# Shaping a minibinder to a host attachment protein

A leucine sits next to a lysine in a loop of the host attachment protein from an unclassified *Caballeronia*, placing a greasy side chain beside a charged one. Nearby, strands present small hydrophobic residues, a phenylalanine and several arginines. The binder for this site is a helical miniprotein of 86 residues.

Target sequence, possibly one domain of the protein: MTAITWVLAADDSRARIFETRGLKLDLRQIEELRNPAPRAPQSNERDRQFAKTVAEMLERSRVNHRFDRLRLAVEPRFLGTLREYLSIEIQKLVHEDASEDSAGMSARRPF

Starting binder: MSYREKILKRAKKAADKLEKLASKYDPELLEEIKELKEKVKKAEKGGMSSQEIAVLYYEALNALETLEAIVRELRRRRRKKKGKRR

Here is the predicted structure of the unmutated complex.
Amino acid sequence: MTAITWVLAADDSRARIFETRGLKLDLRQIEELRNPAPRAPQSNERDRQFAKTVAEMLERSRVNHRFDRLRLAVEPRFLGTLREYLSIEIQKLVHEDASEDSAGMSARRPF
Amino acid sequence: MSYREKILKRAKKAADKLEKLASKYDPELLEEIKELKEKVKKAEKGGMSSQEIAVLYYEALNALETLEAIVRELRRRRRKKKGKRR
């Protein structure tokens, strides 16, 4: 039985889901969400609302057994916001043990 | 270093590692790896978003991790086979 991995590629304007079944070079886009709110100087609420939308989509997909592992390829400022809305169950599926990537990709800051 | 620069460096490194490993263990993959590396070169010259570069990185990384797992299993089987011959 092959584990299904989702990669969430996201920032404050767009979230895309890519899926792989563990074959080489088989990552394919299966979903895209766009933030309908335009960017504004005080955009924290805009970002929080989009993060909630993304987190709700992930939770619904988890409940429907759409993936087994999740990787977060999320711009650091948005990642900080998004993590506040991820369920504990989603957080358990986040897989950050990739050999070189986990420390850098989980940071909220550029460094 | 910005997020874009960071993810771009990681994409280059993962693609290079993948190429080296595939040249020995899965040479049929090299054509697809060449295409991936061309996209990374395009990203170095500008014209790709950080999110697009992140996708290239994770495609290379996932393939690298998959191939590394295969190689580890092949090496484990070689030790068992060699241990049985006298």
């Amino acid at each position: 039985m092959t584990a299904i991995t989702w990669v969430l590629a996201a920032d404050d304007s767009r979230a895309r889901i890519f899926e792989t079944r563990g074959l080489k070079l088989d990552l394919r886009q299966i979903e895209e969400l766009r933030n309908p709110a335009p960017r504004a100087p005080q955009s924290n609420e805009r970002d929080r609302q989009f993060a909630k939308t993304v987190a709700e989509m992930l939770e619904r997909s988890r409940v429907n057994h759409r993936f087994d592992r999740l990787r977060l390829a999320v711009e650091p400022r948005f990642l900080g916001t998004l993590r506040e809305y991820l369920s504990i169950e989603i957080q358990k599926l986040v897989h950050e043990d990739a050999s070189e990537d986990s420390a850098g990709m989980s940071a909220r800051r550029p460094f | 270093m910005s997020y874009r620069e960071k993810i771009l460096k990681r994409a280059k490194k993962a693609a290079d590692k993948l190429e080296k490993l595939a040249s020995k263990y899965d040479p049929e993959l090299l054509e697809e790896i060449k295409e991936l590396k061309e996209k990374v070169k395009k990203a170095e010259k500008g014209g790709m978003s950080s999110q697009e570069i992140a996708v290239l990185y994770y495609e290379a990384l996932n393939a690298l991790e998959t191939l590394e797992a295969i190689v580890r299993e092949l090496r484990r089987r070689r030790r068992k086979k060699k241990g049985k011959r006298r």

All structures and binding changes here are computed predictions, not observations.

The binder's third helix lies across the target's strands, its second helix meets target Lys24 and Leu25, and its first touches target Pro76. Each variant is built on and compared with the best design so far, called the reference. Changes always refer to the binder.

## K13I + L29Y + L36P + A63R

These changes are predicted to impair binding. Binder Leu29 and Ala63 both pack against target Lys24 and Leu25. Tyr29 loses that contact, while Arg63 pairs with target Asp26 instead. Ile13 trades a salt bridge to target Glu100 for contact with Met105, and proline probably disturbs the second helix. The binder shifts, and the new salt bridge apparently cannot offset the losses.

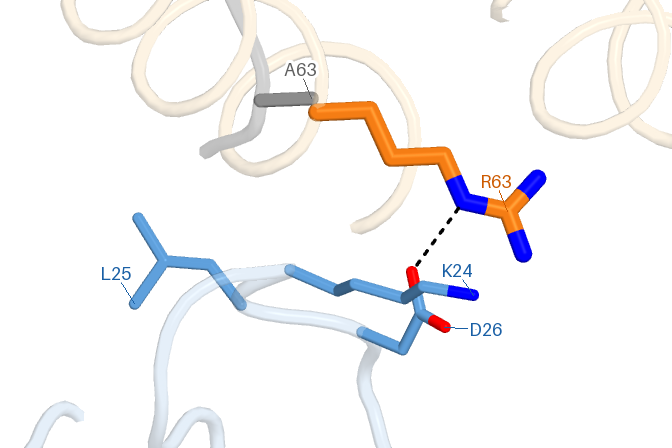
A63R near target Lys24, Leu25 and Asp26, with the old side chain gray, the new one orange and target residues blue. Dashes in these pictures mark polar contacts in a single prediction; some don't hold up in repeat predictions, and the text doesn't count them.

## K17R + D26L + Y57V + E59D

This variant should bind far less avidly than the reference. No reliable complex emerges, so explanations are tentative. Leucine cannot keep binder Asp26's salt bridge to target Lys24, and aspartate may be too short to replace Glu59 against target Leu25 and Leu27. Binder Lys17 and Tyr57 have no lasting target contacts to lose.

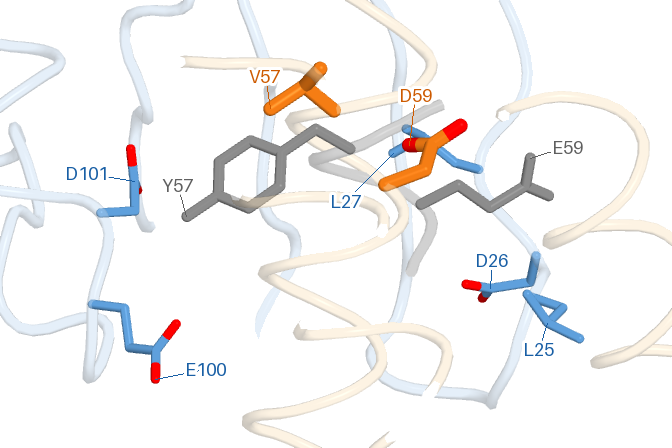
E59D and Y57V, overlaid on the reference pose, with target Leu25, Leu27 and Glu100.

## E32H

With E32H, predicted binding holds. Histidine rests on target Leu25 as glutamate does, suggesting that this contact needs no negative charge.

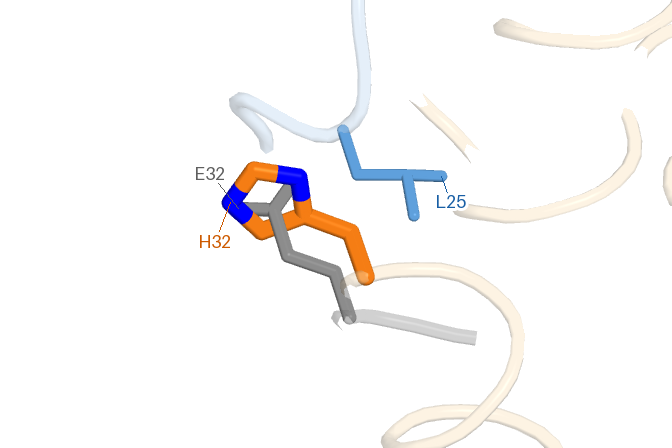
E32H beside target Leu25.

## K6S + K17G + Q51H + E59Q

In the model, this set makes the binder bind worse. His51 keeps glutamine's packing on target Ala9 and Ala10 but loses its hydrogen bonds to Arg16 and the Arg14 backbone. Gln59 retains target Leu27 and releases Leu25 as the binder moves. Positions 6 and 17 have little target contact, though glycine may loosen the first helix.

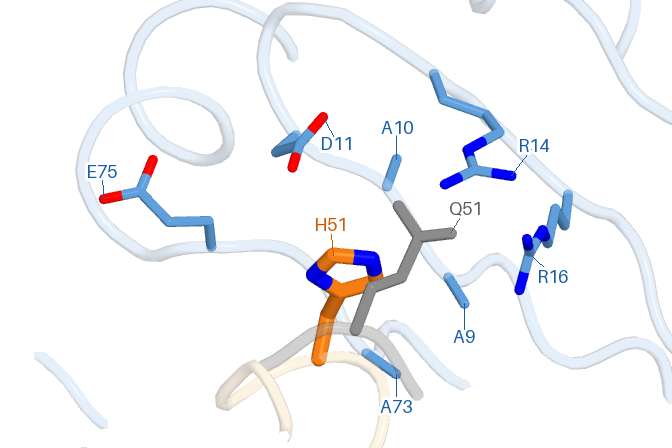
Q51H with target Ala9, Ala10, Arg14 and Arg16.

## I7M + R10H + Q51I + I70D

The prediction here is essentially no change from the reference. Ile51 also gives up glutamine's hydrogen bonds, but extends its packing to target Val74 and Glu75. In a shifted pose, binder Asp70 pairs with target Lys24 and binder Glu52 with target Arg16, while binder Asn62 and Thr66 lose hydrogen bonds. Met7 and His10 hold no contacts. Gains and losses seem to cancel.

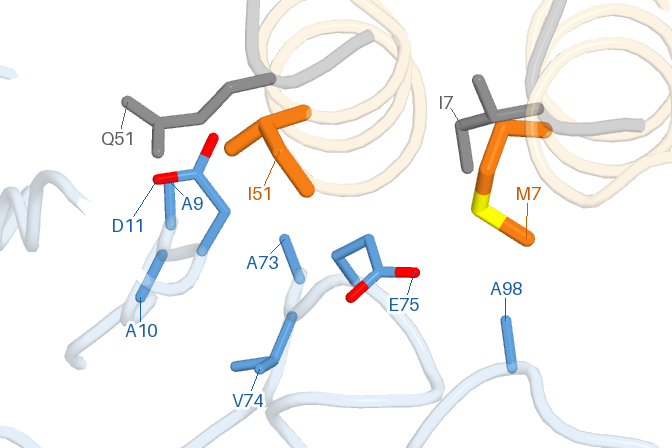
Q51I and I7M with target Ala9, Ala10, Val74 and Glu75.

## Y58W + E59M + E65W + T66Q

Should the binder carry these changes, its affinity is expected to fall. Trp58 leaves target Val7 and hydrogen-bonds to the Leu72 backbone. Met59 keeps both target leucines, and Gln66 reaches target Leu23. Trp65 packs on target Arg69, sacrificing glutamate's salt bridge to Arg71. That loss, or added bulk displacing the helix, could explain the decline.

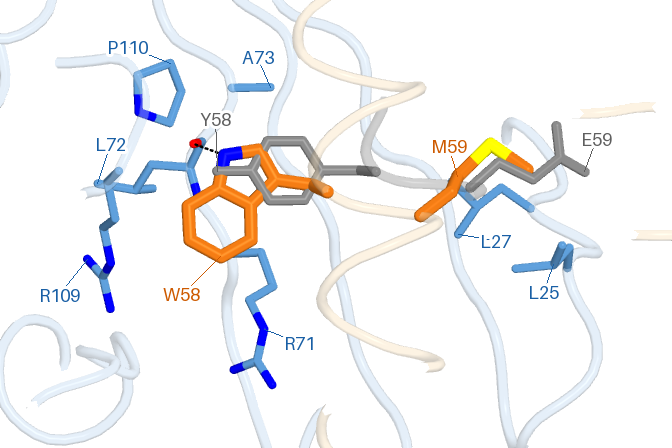
Y58W and E59M with target Leu25, Leu27, Arg71, Leu72 and Ala73.

## E32D

E32D has no net effect on predicted binding. The shorter acid still touches target Leu25, and hydrogen bonds rearrange elsewhere without evident benefit.

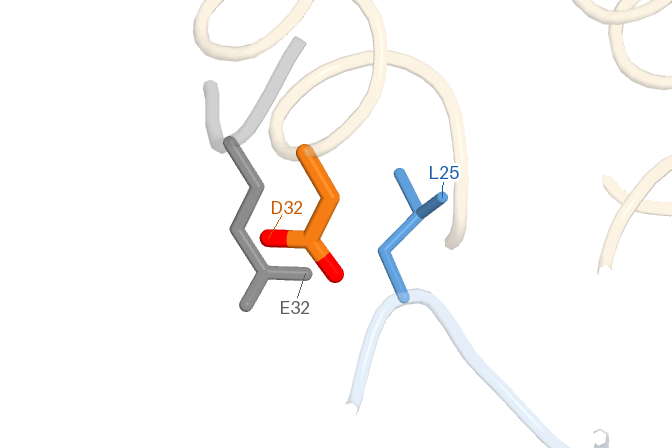
E32D beside target Leu25.

## E32I + Y58Q + E59F + E65F

This binder should bind less avidly than the reference. Ile32 keeps target Leu25, Gln58 adds a hydrogen bond to the target's Leu72 backbone, and Phe59 adds target Thr20. However, Phe65 forfeits the bridge to target Arg71, and the shift pulls binder Leu29 off target Lys24 and Leu25. Extra packing in one place seems to cost a good fit in another.

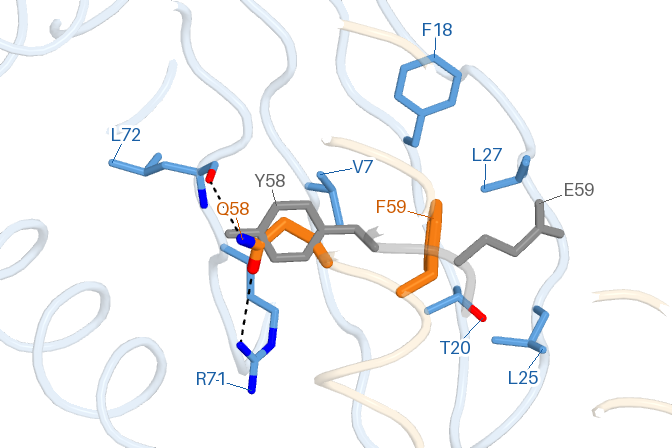
Y58Q and E59F with target Val7, Thr20, Leu25, Leu27 and Leu72.

## N62T

With N62T, predicted binding improves. Asparagine both packs against and hydrogen-bonds to target Thr20, whereas threonine keeps only the packing. Its compact, methyl-bearing side chain may fit the strand surface better. Binder Leu36 gains target Leu25, but several other contacts lapse, so the contacts explain the gain only partly. This variant becomes the reference.

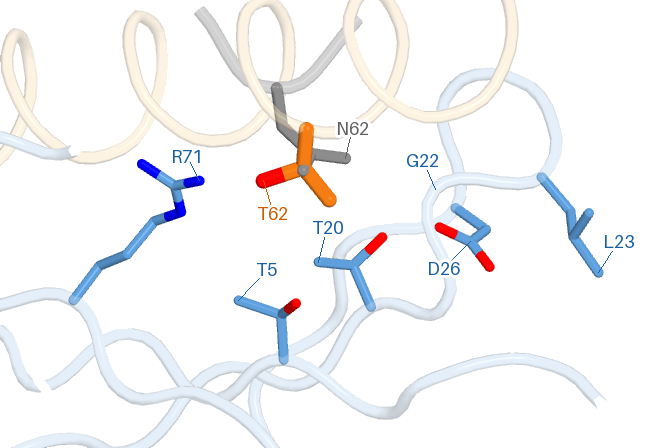
N62T with target Thr5, Thr20 and Arg71.

## Q51V + V55I + Y58S + T66E

Together these changes make the binder bind better in the model. Val51 exchanges hydrogen bonds to the target's Ala10 backbone and Asp11 for packing on Ala9 and Glu75. Ile55 covers target Ala9 as well as Phe18. Ser58 keeps only target Val7 of tyrosine's partners. Glu66 still touches target Gly22 and adds a salt bridge to Arg69.

The binder shifts, and its Glu52 pairs with target Arg16. Removing the large ring may let the branched side chains settle onto the strands, but no change can be credited alone. All four carry forward into the new reference.

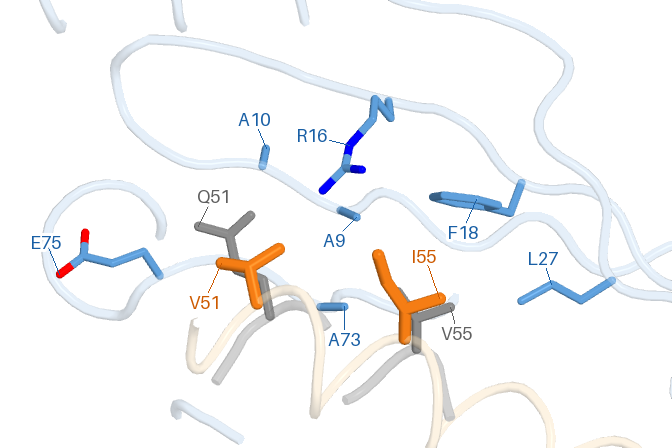
Q51V and V55I with target Ala9, Arg16, Phe18 and Glu75.

## R10K

R10K is predicted to match the reference. Arginine only grazes target Met105, and lysine only grazes Asp97 and Ser99, as befits a peripheral position.

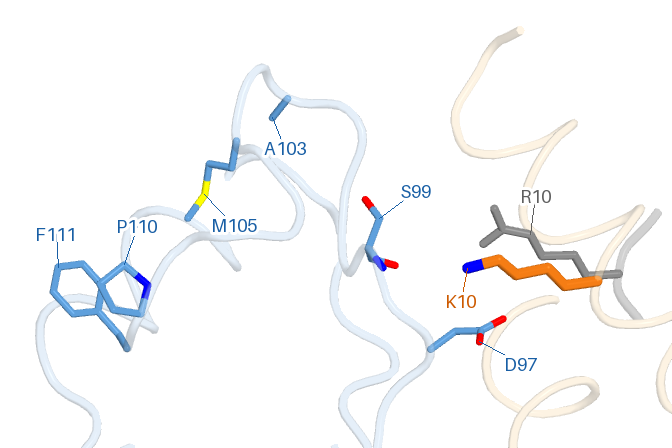
R10K with target Asp97, Ser99 and Met105.

## Y3N + E32K + L36N + I55M

With these changes, affinity is expected to fall steeply. Asn3, Lys32 and Asn36 lose their predecessors' contacts with target Pro76, Lys24 and Leu25, respectively. Met55 leaves target Ala9 and Phe18 for Ala73. The binder moves, breaking the Glu52 bridge to target Arg16 and the Glu59 hydrogen bond to the target's Leu27 backbone. Losing hydrophobic packing on all three helices probably contributes.

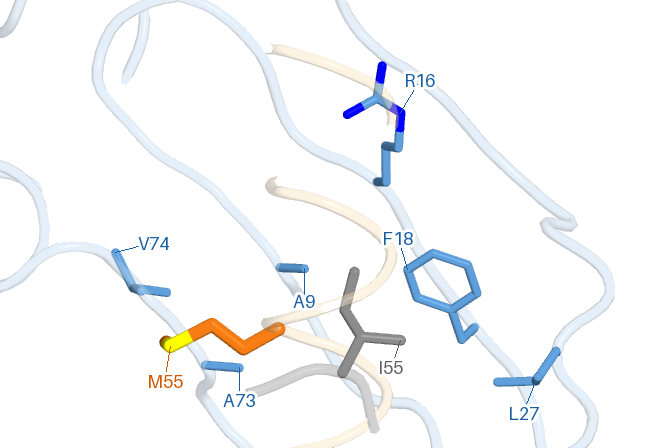
I55M with target Ala9, Phe18 and Ala73.

## E32G

E32G has no net effect on modelled binding. Glycine loses glutamate's contact with target Lys24, and binder Leu36 slips off target Leu25. The side chain at position 32 appears dispensable.

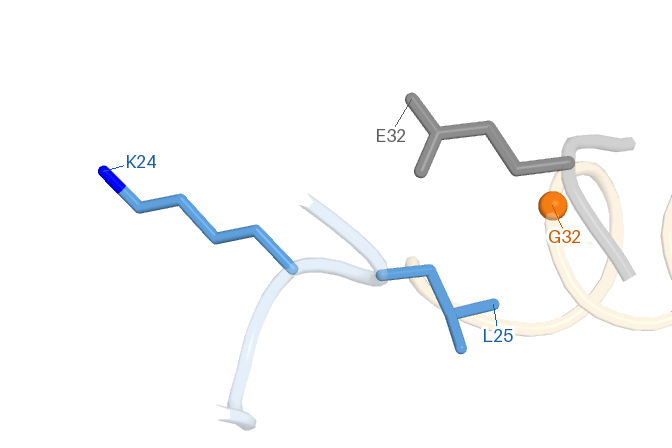
E32G with target Lys24 and Leu25.

## E66L

The E66L binder should bind about as avidly as the reference. Leucine loses the salt bridge to target Arg69 but, in a shifted pose, packs on Thr2 and Leu23 as well as Gly22. Packing apparently substitutes for charge here.

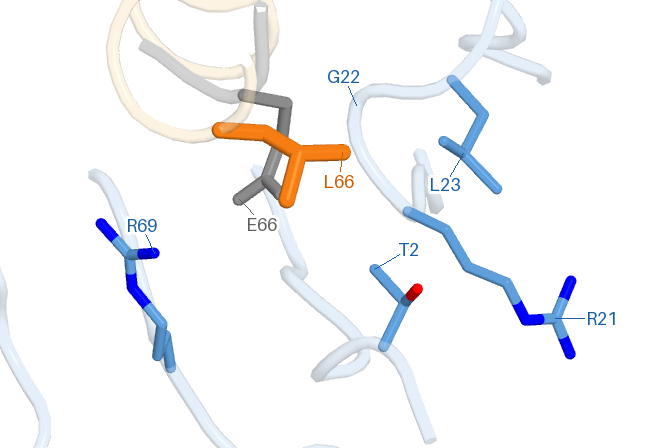
E66L with target Thr2, Gly22, Leu23 and Arg69.

## Y3I + L29Y + E32M + E59F

Predicted binding worsens sharply with this set, and the complex cannot be placed reliably. In the reference, binder Tyr3 rests on target Pro76, while binder Leu29, Glu32 and Glu59 meet the target's Lys24–Leu27 loop. Two new rings might crowd that loop, and phenylalanine's side chain cannot hydrogen-bond to its backbone.

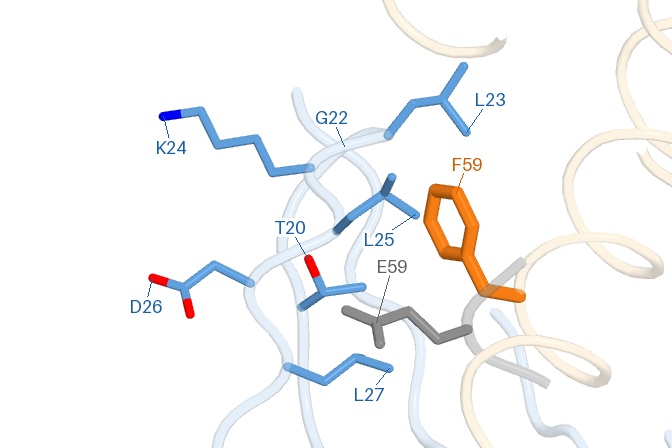
E59F with target Lys24, Leu25 and Leu27.

## K17Q + E32K + L36I + E66Q

The model predicts that these changes make the binder bind worse. Gln17 stays clear of the target, Lys32 hydrogen-bonds to the target's Lys24 backbone, and Ile36 keeps target Leu25. Gln66 touches target Gly22 and Leu23 but loses the Arg69 bridge, a loss that E66L tolerates. More telling may be that binder Glu52 and Glu59 lose their bonds to target Arg16 and Leu27.

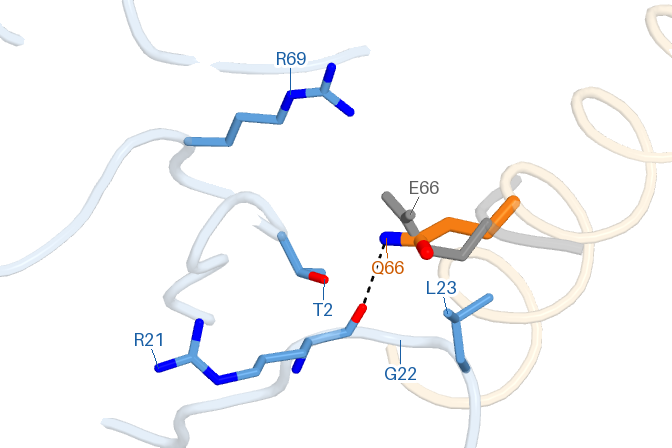
E66Q with target Gly22, Leu23 and Arg69.

## The resulting design

The best design carries Q51V + V55I + Y58S + N62T + T66E, all on the third helix. It is predicted to bind far better than the starting binder, with a confidently modelled interface.

Final binder: MSYREKILKRAKKAADKLEKLASKYDPELLEEIKELKEKVKKAEKGGMSSVEIAILYSEALTALEELEAIVRELRRRRRKKKGKRR

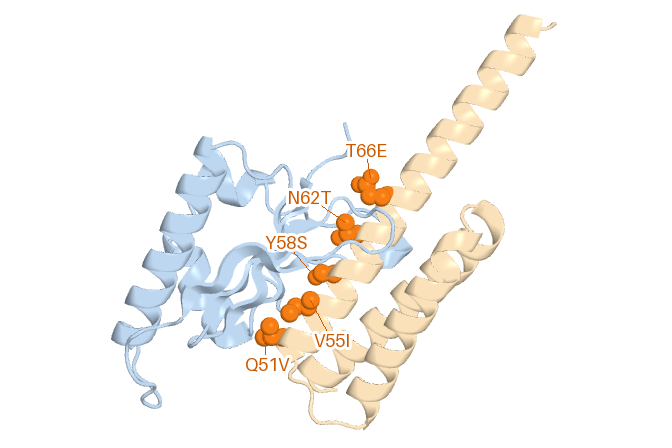
The final complex, with the target pale blue, the binder pale orange and the changed side chains as orange spheres.

## What this target wants

The predictions favor compact side chains along the binder's third helix: Val51 and Ile55 over target Ala9 and Phe18, Ser58 over Val7, and Thr62 against Thr5 and Thr20. Only threonine's benefit is isolated.

Acids flank this strip, with binder Glu52 meeting target Arg16 and binder Glu65 meeting target Arg69 and Arg71. Position 66 accepts glutamate or leucine. At the target loop, the favored design surrounds Leu25 with binder Leu29, Leu36, Glu59 and Ala63, and pairs Lys24 with binder Asp26. Binder Tyr3 covers target Pro76, while positions 10 and 32 tolerate the single changes tried.

The predictions argue against replacing binder Tyr3, Leu36 or Glu59, and against aromatic rings at 29 or 65. Every such variant is predicted to bind worse, although each carries other changes that may share the blame.